# Designing a minibinder for a Hoyosella PE domain protein

The target is a PE domain-containing protein from Hoyosella.

Target sequence: MTTPTEQIHLLNALSGGLASGELKLSSEAIGQAIACCDAYINAMARLRRTFVNTDENHGFGNLPSGQAIGRHFADKRLEMATVLGEYIEVAERIKETFVAARQRYAETHSAHVAALGSG

Starting binder: MSKKKKKKKSKKVKKSFKKLLDDFIDFWKDSKKHIKGILDFLEGDEDLDEMKKDAKEVLKILDKND

Predicted complex (target, then binder):
């Protein structure tokens, strides 16, 4: 099972290998990038859910001063959850772009093999 | 001619993939800075220990390659 940390290492290695020409682009390499996006999204979604699901009272009591403090923490946690959601949305769009790149690579690779066979 | 067009398209796909990969790596690093900021906010409050644990777990996941 590939952890998100292992996946950022893999992404860096893929980028370096493509730039040097030592690594040939492959459907598997693109698939690994997609898996990294999924690991990122899952980790961020777990953290976001923690901020959303926390009890609003937070042990500050029912007095007006305690309720005001509790509301402040709930507002900050909601703000953090919103920012995490925005990061997740960006990662999902990046994943969709990797998926599309994999599709285009597969089409190009398949047609290239067919052209070689005809010639 | 078809072969050359296919190679040209494949080369364009490879360049687009590399740029997207580099952009994602930069995005990952920016996310790590944001998670560290969340952890700093949480460290000021003992009642948020479960949130601290989850934020530290995410940061550990994001932070290994630095």
């Amino acid at each position: 099972m590939t952890t998100p940390t292992e996946q950022i290492h893999l992404l860096n290695a893929l980028s370096g290998g493509l730039a040097s020409g030592e690594l040939k682009l492959s459907s598997e390499a693109i698939g690994q990038a997609i898996a990294c996006c999924d690991a990122y999204i899952n980790a961020m979604a777990r953290l976001r859910r923690t901020f959303v699901n926390t009890d609003e009272n937070h042990g500050f009591g029912n007095l007006p001063s305690g309720q005001a403090i509790g509301r402040h923490f709930a507002d900050k946690r909601l703000e953090m959850a919103t920012v995490l959601g925005e990061y997740i949305e960006v990662a999902e769009r990046i994943k969709e772009t990797f998926v599309a790149a994999r599709q285009r690579y597969a089409e190009t690779h398949s047609a290239h093999v067919a052209a070689l066979g005809s010639g | 001619m078809s072969k050359k067009k296919k190679k040209k398209k494949s080369k364009k796909v490879k360049k687009s993939f590399k740029k997207l990969l580099d952009d994602f790596i930069d995005f990952w690093k920016d996310s790590k800075k944001h998670i560290k900021g969340i952890l700093d906010f949480l460290e000021g409050d003992e009642d948020l220990d479960e949130m601290k644990k989850d934020a530290k777990e995410v940061l550990k996941i994001l932070d290994k390659n630095d």

The structures and binding effects described here may be plausible, but all were computed rather than measured.

1. The first candidate carried A55→G in the binder's second helix, and computed binding stayed about the same. The starting design could not be placed reliably on the target, and the glycine, a methyl group smaller than alanine, found no consistent partner there. The starting design remained the current lead.

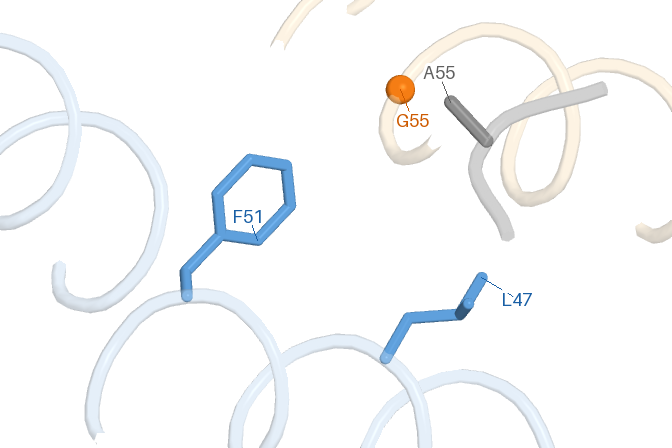
Binder mutation A55→G near target L47 and F51, with the old side chain in gray, the new one in orange and target residues in blue. Throughout, dashed lines are the polar contacts of just the one model drawn; the discussion ignores those that don't recur across predictions.

2. S31→M, in the binder's first helix, was predicted to be damaging. A small polar side chain became a long, greasy one, but neither version settled into a credible complex, so contacts could not explain the result. Serine stayed.

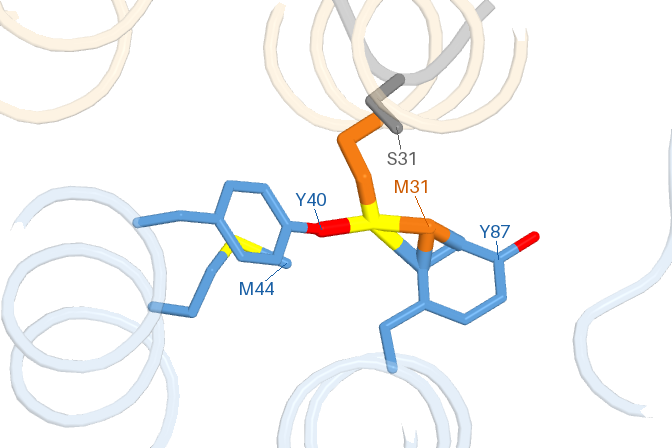
S31→M beside target Y40, M44 and Y87, with the old binder laid onto the new pose.

3. K14→R, also in the first helix, was predicted to be tolerated, with little change either way. The swap preserved the positive charge and left the binder's placement uncertain. It was not carried forward.

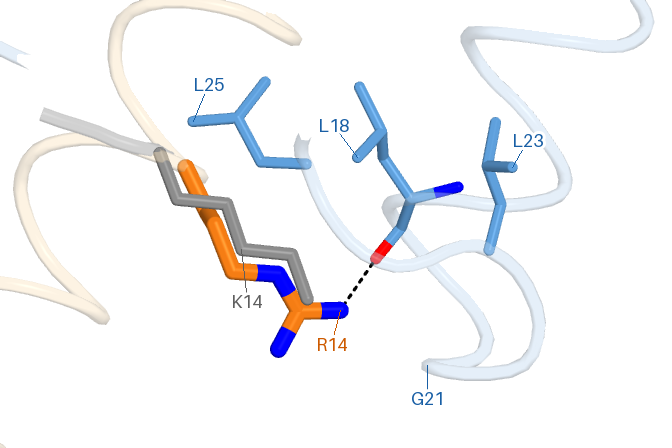
K14→R with target L18, G21, L23 and L25.

4. With F27→W and W28→Y, computed binding went down. These first-helix neighbors stayed aromatic, one ring system growing and the other shrinking. There was still no dependable interface to show which mattered, and both were dropped.

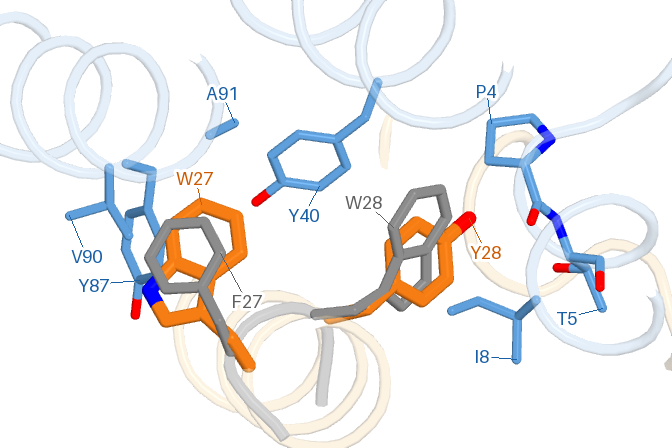
F27→W and W28→Y among target P4, T5, I8, Y40, Y87, V90 and A91.

5. V13→L and L42→M, toward opposite ends of the first helix, gave a predicted gain. The binder now had a defined position, with its L13 against target L25, R104 and Y105, while its M42 made no lasting contact. Leucine's longer reach seemed the likelier cause, although neither mutation was tried alone. This candidate became the current lead.

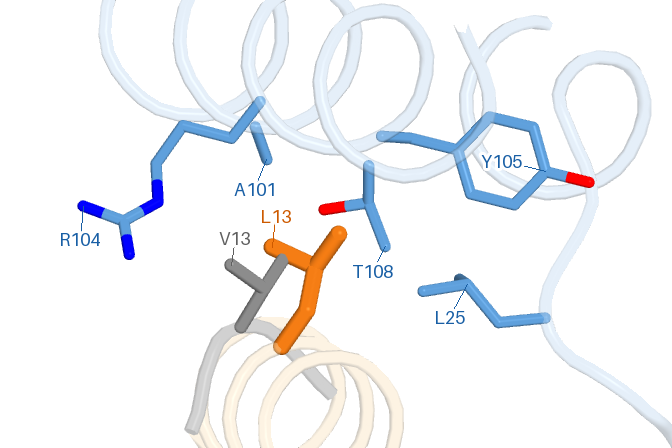
V13→L with target L25, A101, R104, Y105 and T108.

6. Pairing K18→L with I25→Y in the first helix brought a large predicted loss. In the current lead, binder K18 lay against target L18 and A19, and binder I25 against target I8, L11 and N12. The candidate no longer docked convincingly. A bulky tyrosine may have fitted poorly in isoleucine's place, but the two effects could not be separated. Neither mutation was kept.

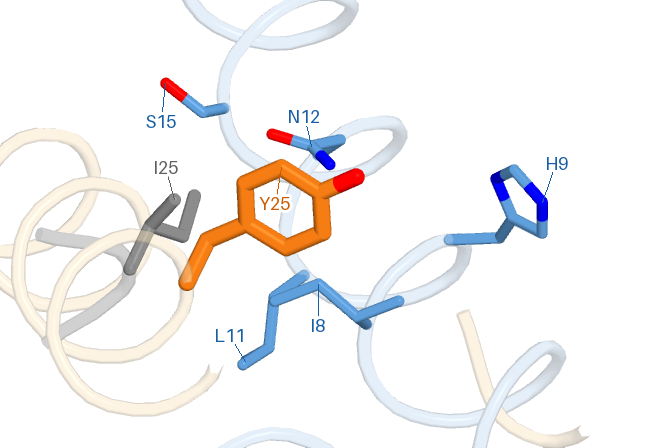
I25→Y near target I8, H9, L11, N12 and S15, with the candidate laid onto the earlier design's pose.

7. The candidate with F24→P and V58→L, one mutation per helix, was predicted to bind far worse. Binder F24 had nestled among target L11, C36, C37, I94 and F98, while binder V58 met target A43 and L47. No reliable placement survived. Proline both removes the ring and tends to break helices, making it the main suspect. The pair was discarded.

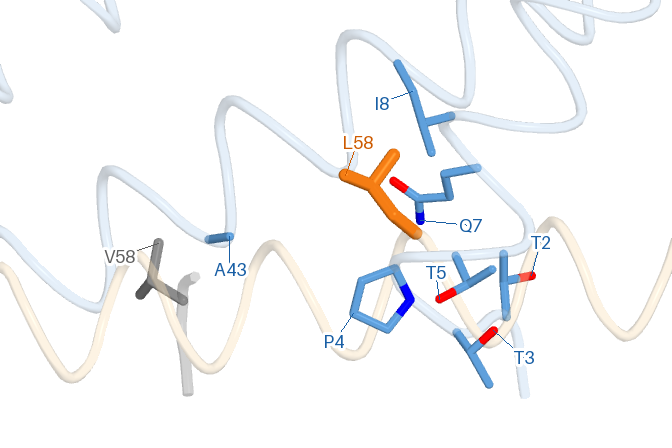
V58→L near target T2, T3, P4, T5, Q7, I8 and A43, with the candidate laid onto the earlier design's pose.

8. L13→I and F27→K, both in the first helix, were expected to make a weaker binder. Binder F27 had sat among target Y40, Y87, V90, A91 and I94, largely nonpolar surroundings that would probably resist a charge. Isoleucine's different branching may also have disturbed the fit against target L25, R104 and Y105. The binding mode became uncertain, and the current lead stood.

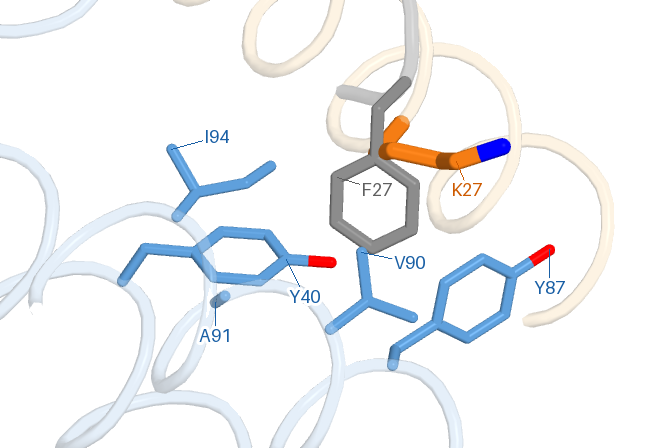
F27→K with target Y40, Y87, V90, A91 and I94.

9. Computed binding went up with I38→L, late in the first helix. Isoleucine had touched target M80, whereas leucine reached both M80 and V83. Nearby, binder I35, L39 and M42 picked up target Y87, M80 and K76, respectively. The two side chains are the same size, so shape probably helped this stretch settle against the target. The mutation joined the current lead.

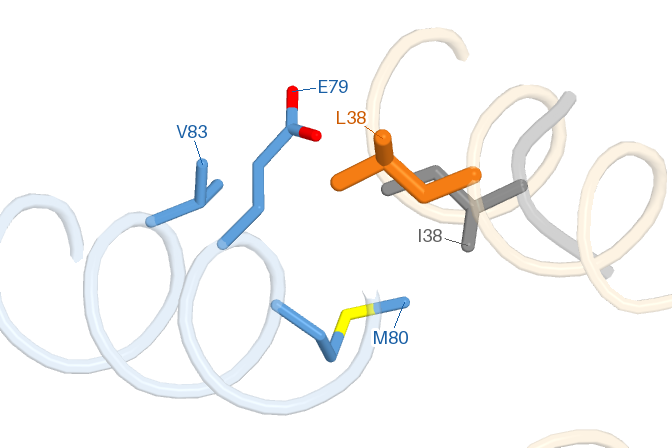
I38→L beside target E79, M80 and V83.

10. L13→Y, K18→L and E50→Q together were predicted to be severely damaging. In the first helix, binder Y13 only grazed target L25 and R104, where leucine had rested against both and Y105. Binder K14 also lost target L25. Binder L18 kept lysine's partners and added target S15, while position 50, in the second helix, stayed out of contact. This pointed to an oversized ring at position 13, without proving it. All three were dropped.

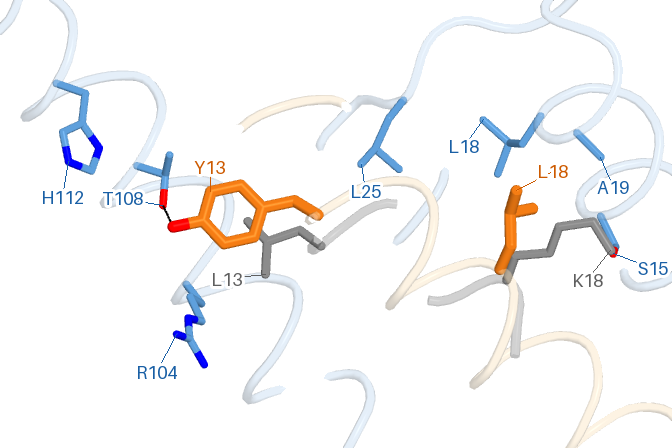
L13→Y and K18→L with target S15, L18, A19, L25, R104, T108 and H112.

11. S16→E and W28→L in the first helix, with M51→T in the second, produced a large predicted gain. Binder position 16, previously unengaged, formed a salt bridge with target R104. Binder L28 kept target I8 and Y40 but gave up Q7 and L11. Binder T51 kept target F51, lost R77 and hydrogen-bonded to T50, which methionine had only rested against. Elsewhere, binder F17 reached target L14, binder S31 met target Y40, and binder D30 hydrogen-bonded to target Y87, though binder K18 and I35 shed some packing. New polar pairings and reduced bulk may both have helped. All three entered the current lead.

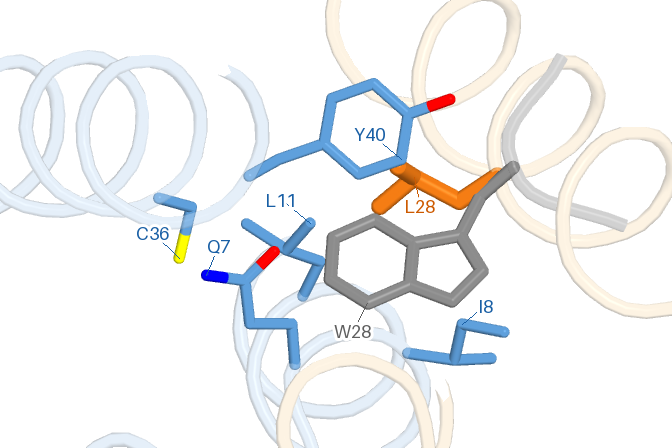
W28→L with target Q7, I8, L11, C36 and Y40.

12. After L21→Y in the first helix and A55→L in the second, computed binding went down sharply. Binder L21 had fitted against target L14, S15 and F98, and binder A55 against target L47. Both mutations added bulk where the surfaces already met, so crowding at either could explain why no convincing complex emerged. The current lead was unchanged.

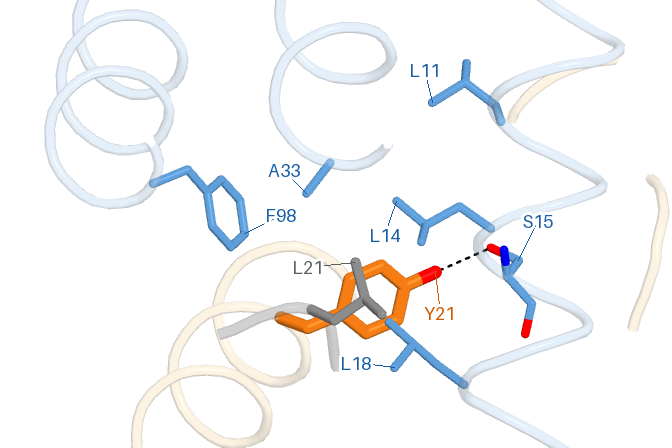
L21→Y among target L11, L14, S15, L18, A33 and F98.

13. K18→I in the first helix and D66→I at the binder's tail were predicted to be advantageous. Position 18 traded a hydrogen bond to target S15 for nonpolar contact with target L18, keeping A19. The formerly free position 66 made backbone hydrogen bonds to target H9 and N12. Binder N65 also bonded backbone to backbone with target L11 and leaned on L11 and C36, while contacts with target E6 and I8 were lost. Better packing or the anchored tail could have been responsible, and both mutations were carried forward.

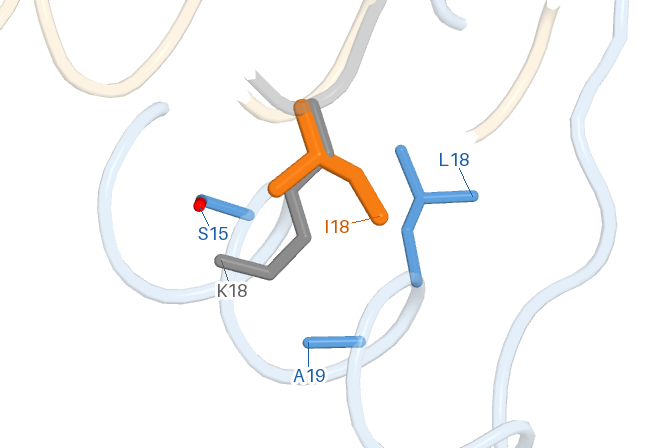
K18→I beside target S15, L18 and A19.

14. Combining L21→Y, I61→T and I66→Y was expected to give a much weaker binder. Binder Y21 kept target L14 and S15 but exchanged F98 for L11. In the second helix, binder T61 lost isoleucine's hold on target A39 and merely brushed P4 and T5. The tail came loose too, with binder positions 65 and 66 losing their backbone hydrogen bonds. Any of these losses might have mattered, and the candidate was set aside.

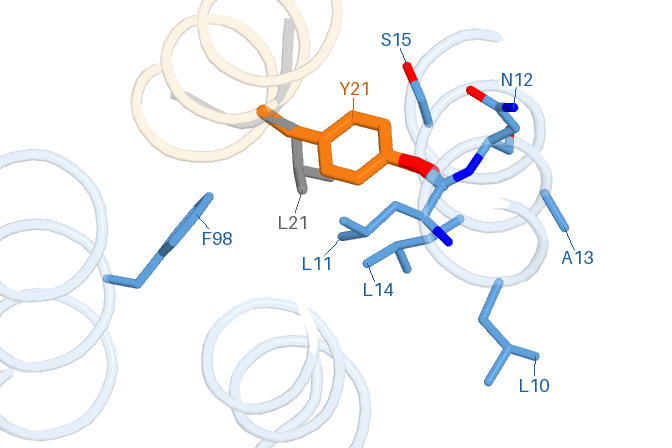
L21→Y with target L10, L11, N12, A13, L14, S15 and F98.

15. I25→F and D30→M, in the first helix, led to a predicted loss. Binder I25 had touched target L11 and N12, and phenylalanine spread across L11, L14, S15 and L18, while binder K14 and F17 lost target L18 and L14, respectively. Methionine could not replace aspartate's hydrogen bond to target Y87. Displaced neighbors or the missing bond may have outweighed the new contacts, and neither mutation was retained.

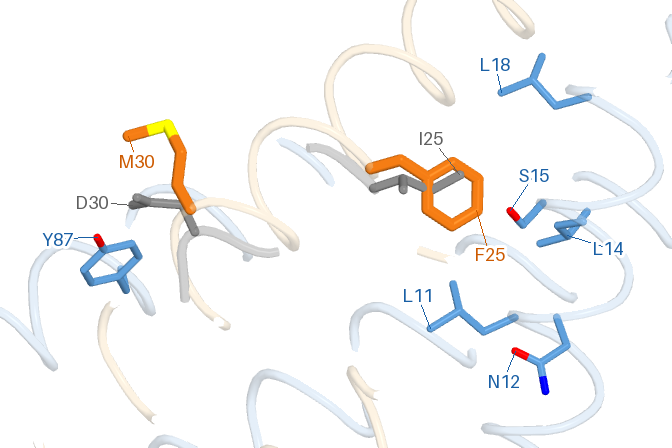
I25→F and D30→M with target L11, N12, L14, S15, L18 and Y87.

16. A candidate joining I25→F with D63→S, near the end of the second helix, was predicted to bind worse. This time binder F25 kept isoleucine's partners, but binder L21 shifted from target L14 to L11, and binder D22 lost its hydrogen bond to target S15. Position 63 hardly met the target in either form, suggesting that the ring had unsettled its neighbors. The current lead held.

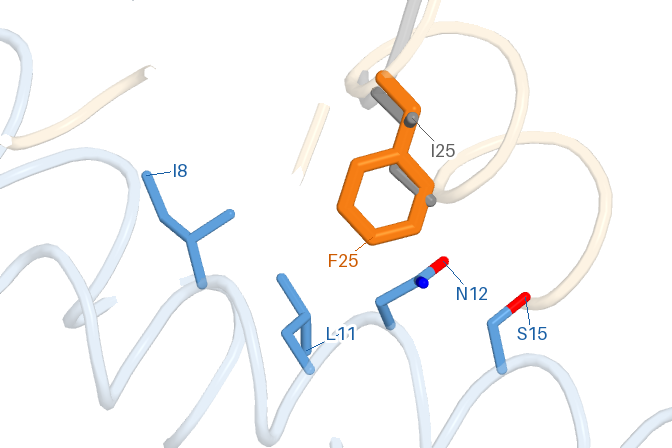
I25→F beside target I8, L11, N12 and S15.

17. K9→R and L28→K in the first helix, with K64→N in the second, sent computed binding far down. Position 9 only skimmed target T108 either way. Binder K28 lost leucine's contact with target Y40, perhaps because charge suited that spot poorly. Binder N64 lost the backbone pairing with target L10, and the tail's bonds to target L11 and N12 went too. Either region could explain the drop, and nothing was carried forward.

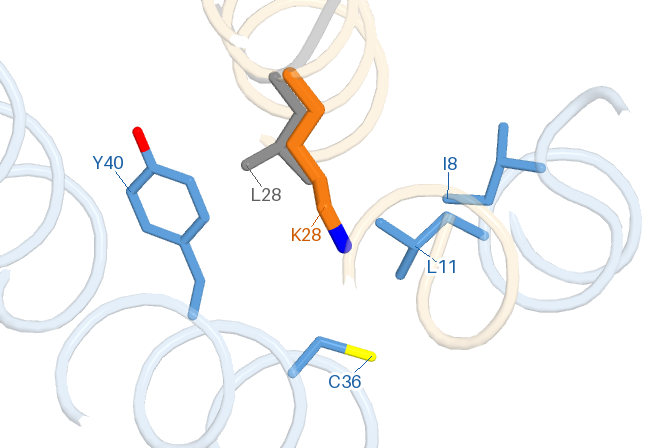
L28→K with target I8, L11, C36 and Y40.

The best design overall was candidate 13, which carried V13→L, S16→E, K18→I, W28→L, I38→L, L42→M, M51→T and D66→I. It was predicted to bind far better than the start, with a confidently modelled interface.

Final binder: MSKKKKKKKSKKLKKEFIKLLDDFIDFLKDSKKHIKGLLDFMEGDEDLDETKKDAKEVLKILDKNI

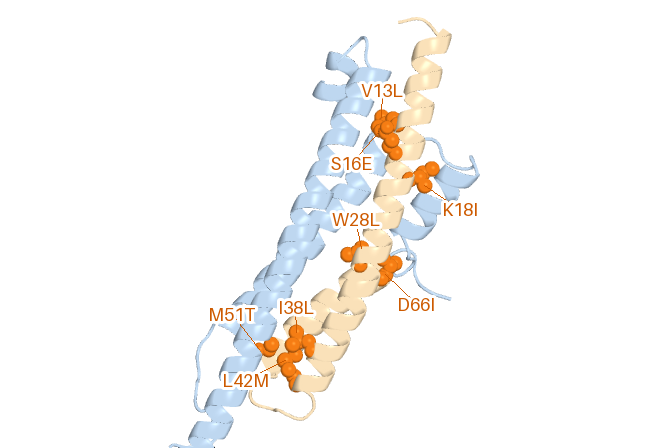
The whole final complex, with the target in pale blue, the binder in pale orange and side chains that differ from the start as orange spheres.

For this target, the predictions favored a long nonpolar stripe on the binder's first helix. Phenylalanines formed its center: binder F17 against target L14, L18, L25 and F98, binder F24 against target L11, C36, I94 and F98, and binder F27 against target Y40, Y87 and V90. Aliphatic side chains suited binder positions 13, 18, 21, 25, 28 and 38, with leucine at 38 the only predicted gain traced to a single mutation. The second helix added modestly sized side chains, T51, A55, V58 and I61, along the target's surface from A39 to F51.

The favored design also had polar anchors: binder D22 to target S15, binder D30 to target Y87, binder S31 to target Y40, and backbone bonds from binder residues 64–66 to target residues 9–12. The salt bridge from binder E16 accompanied a large predicted gain but was not evident in the final model.

The predictions argued against aromatic rings at binder positions 13, 21 and 25, lysine at 27 or 28, proline at 24, and changes that freed the tail, although all of these came in combination with other mutations. Methionine at 31 was disfavored on its own in the starting design. Overall, the models preferred keeping the central rings and surrounding them with well-fitting aliphatic side chains to adding more bulk.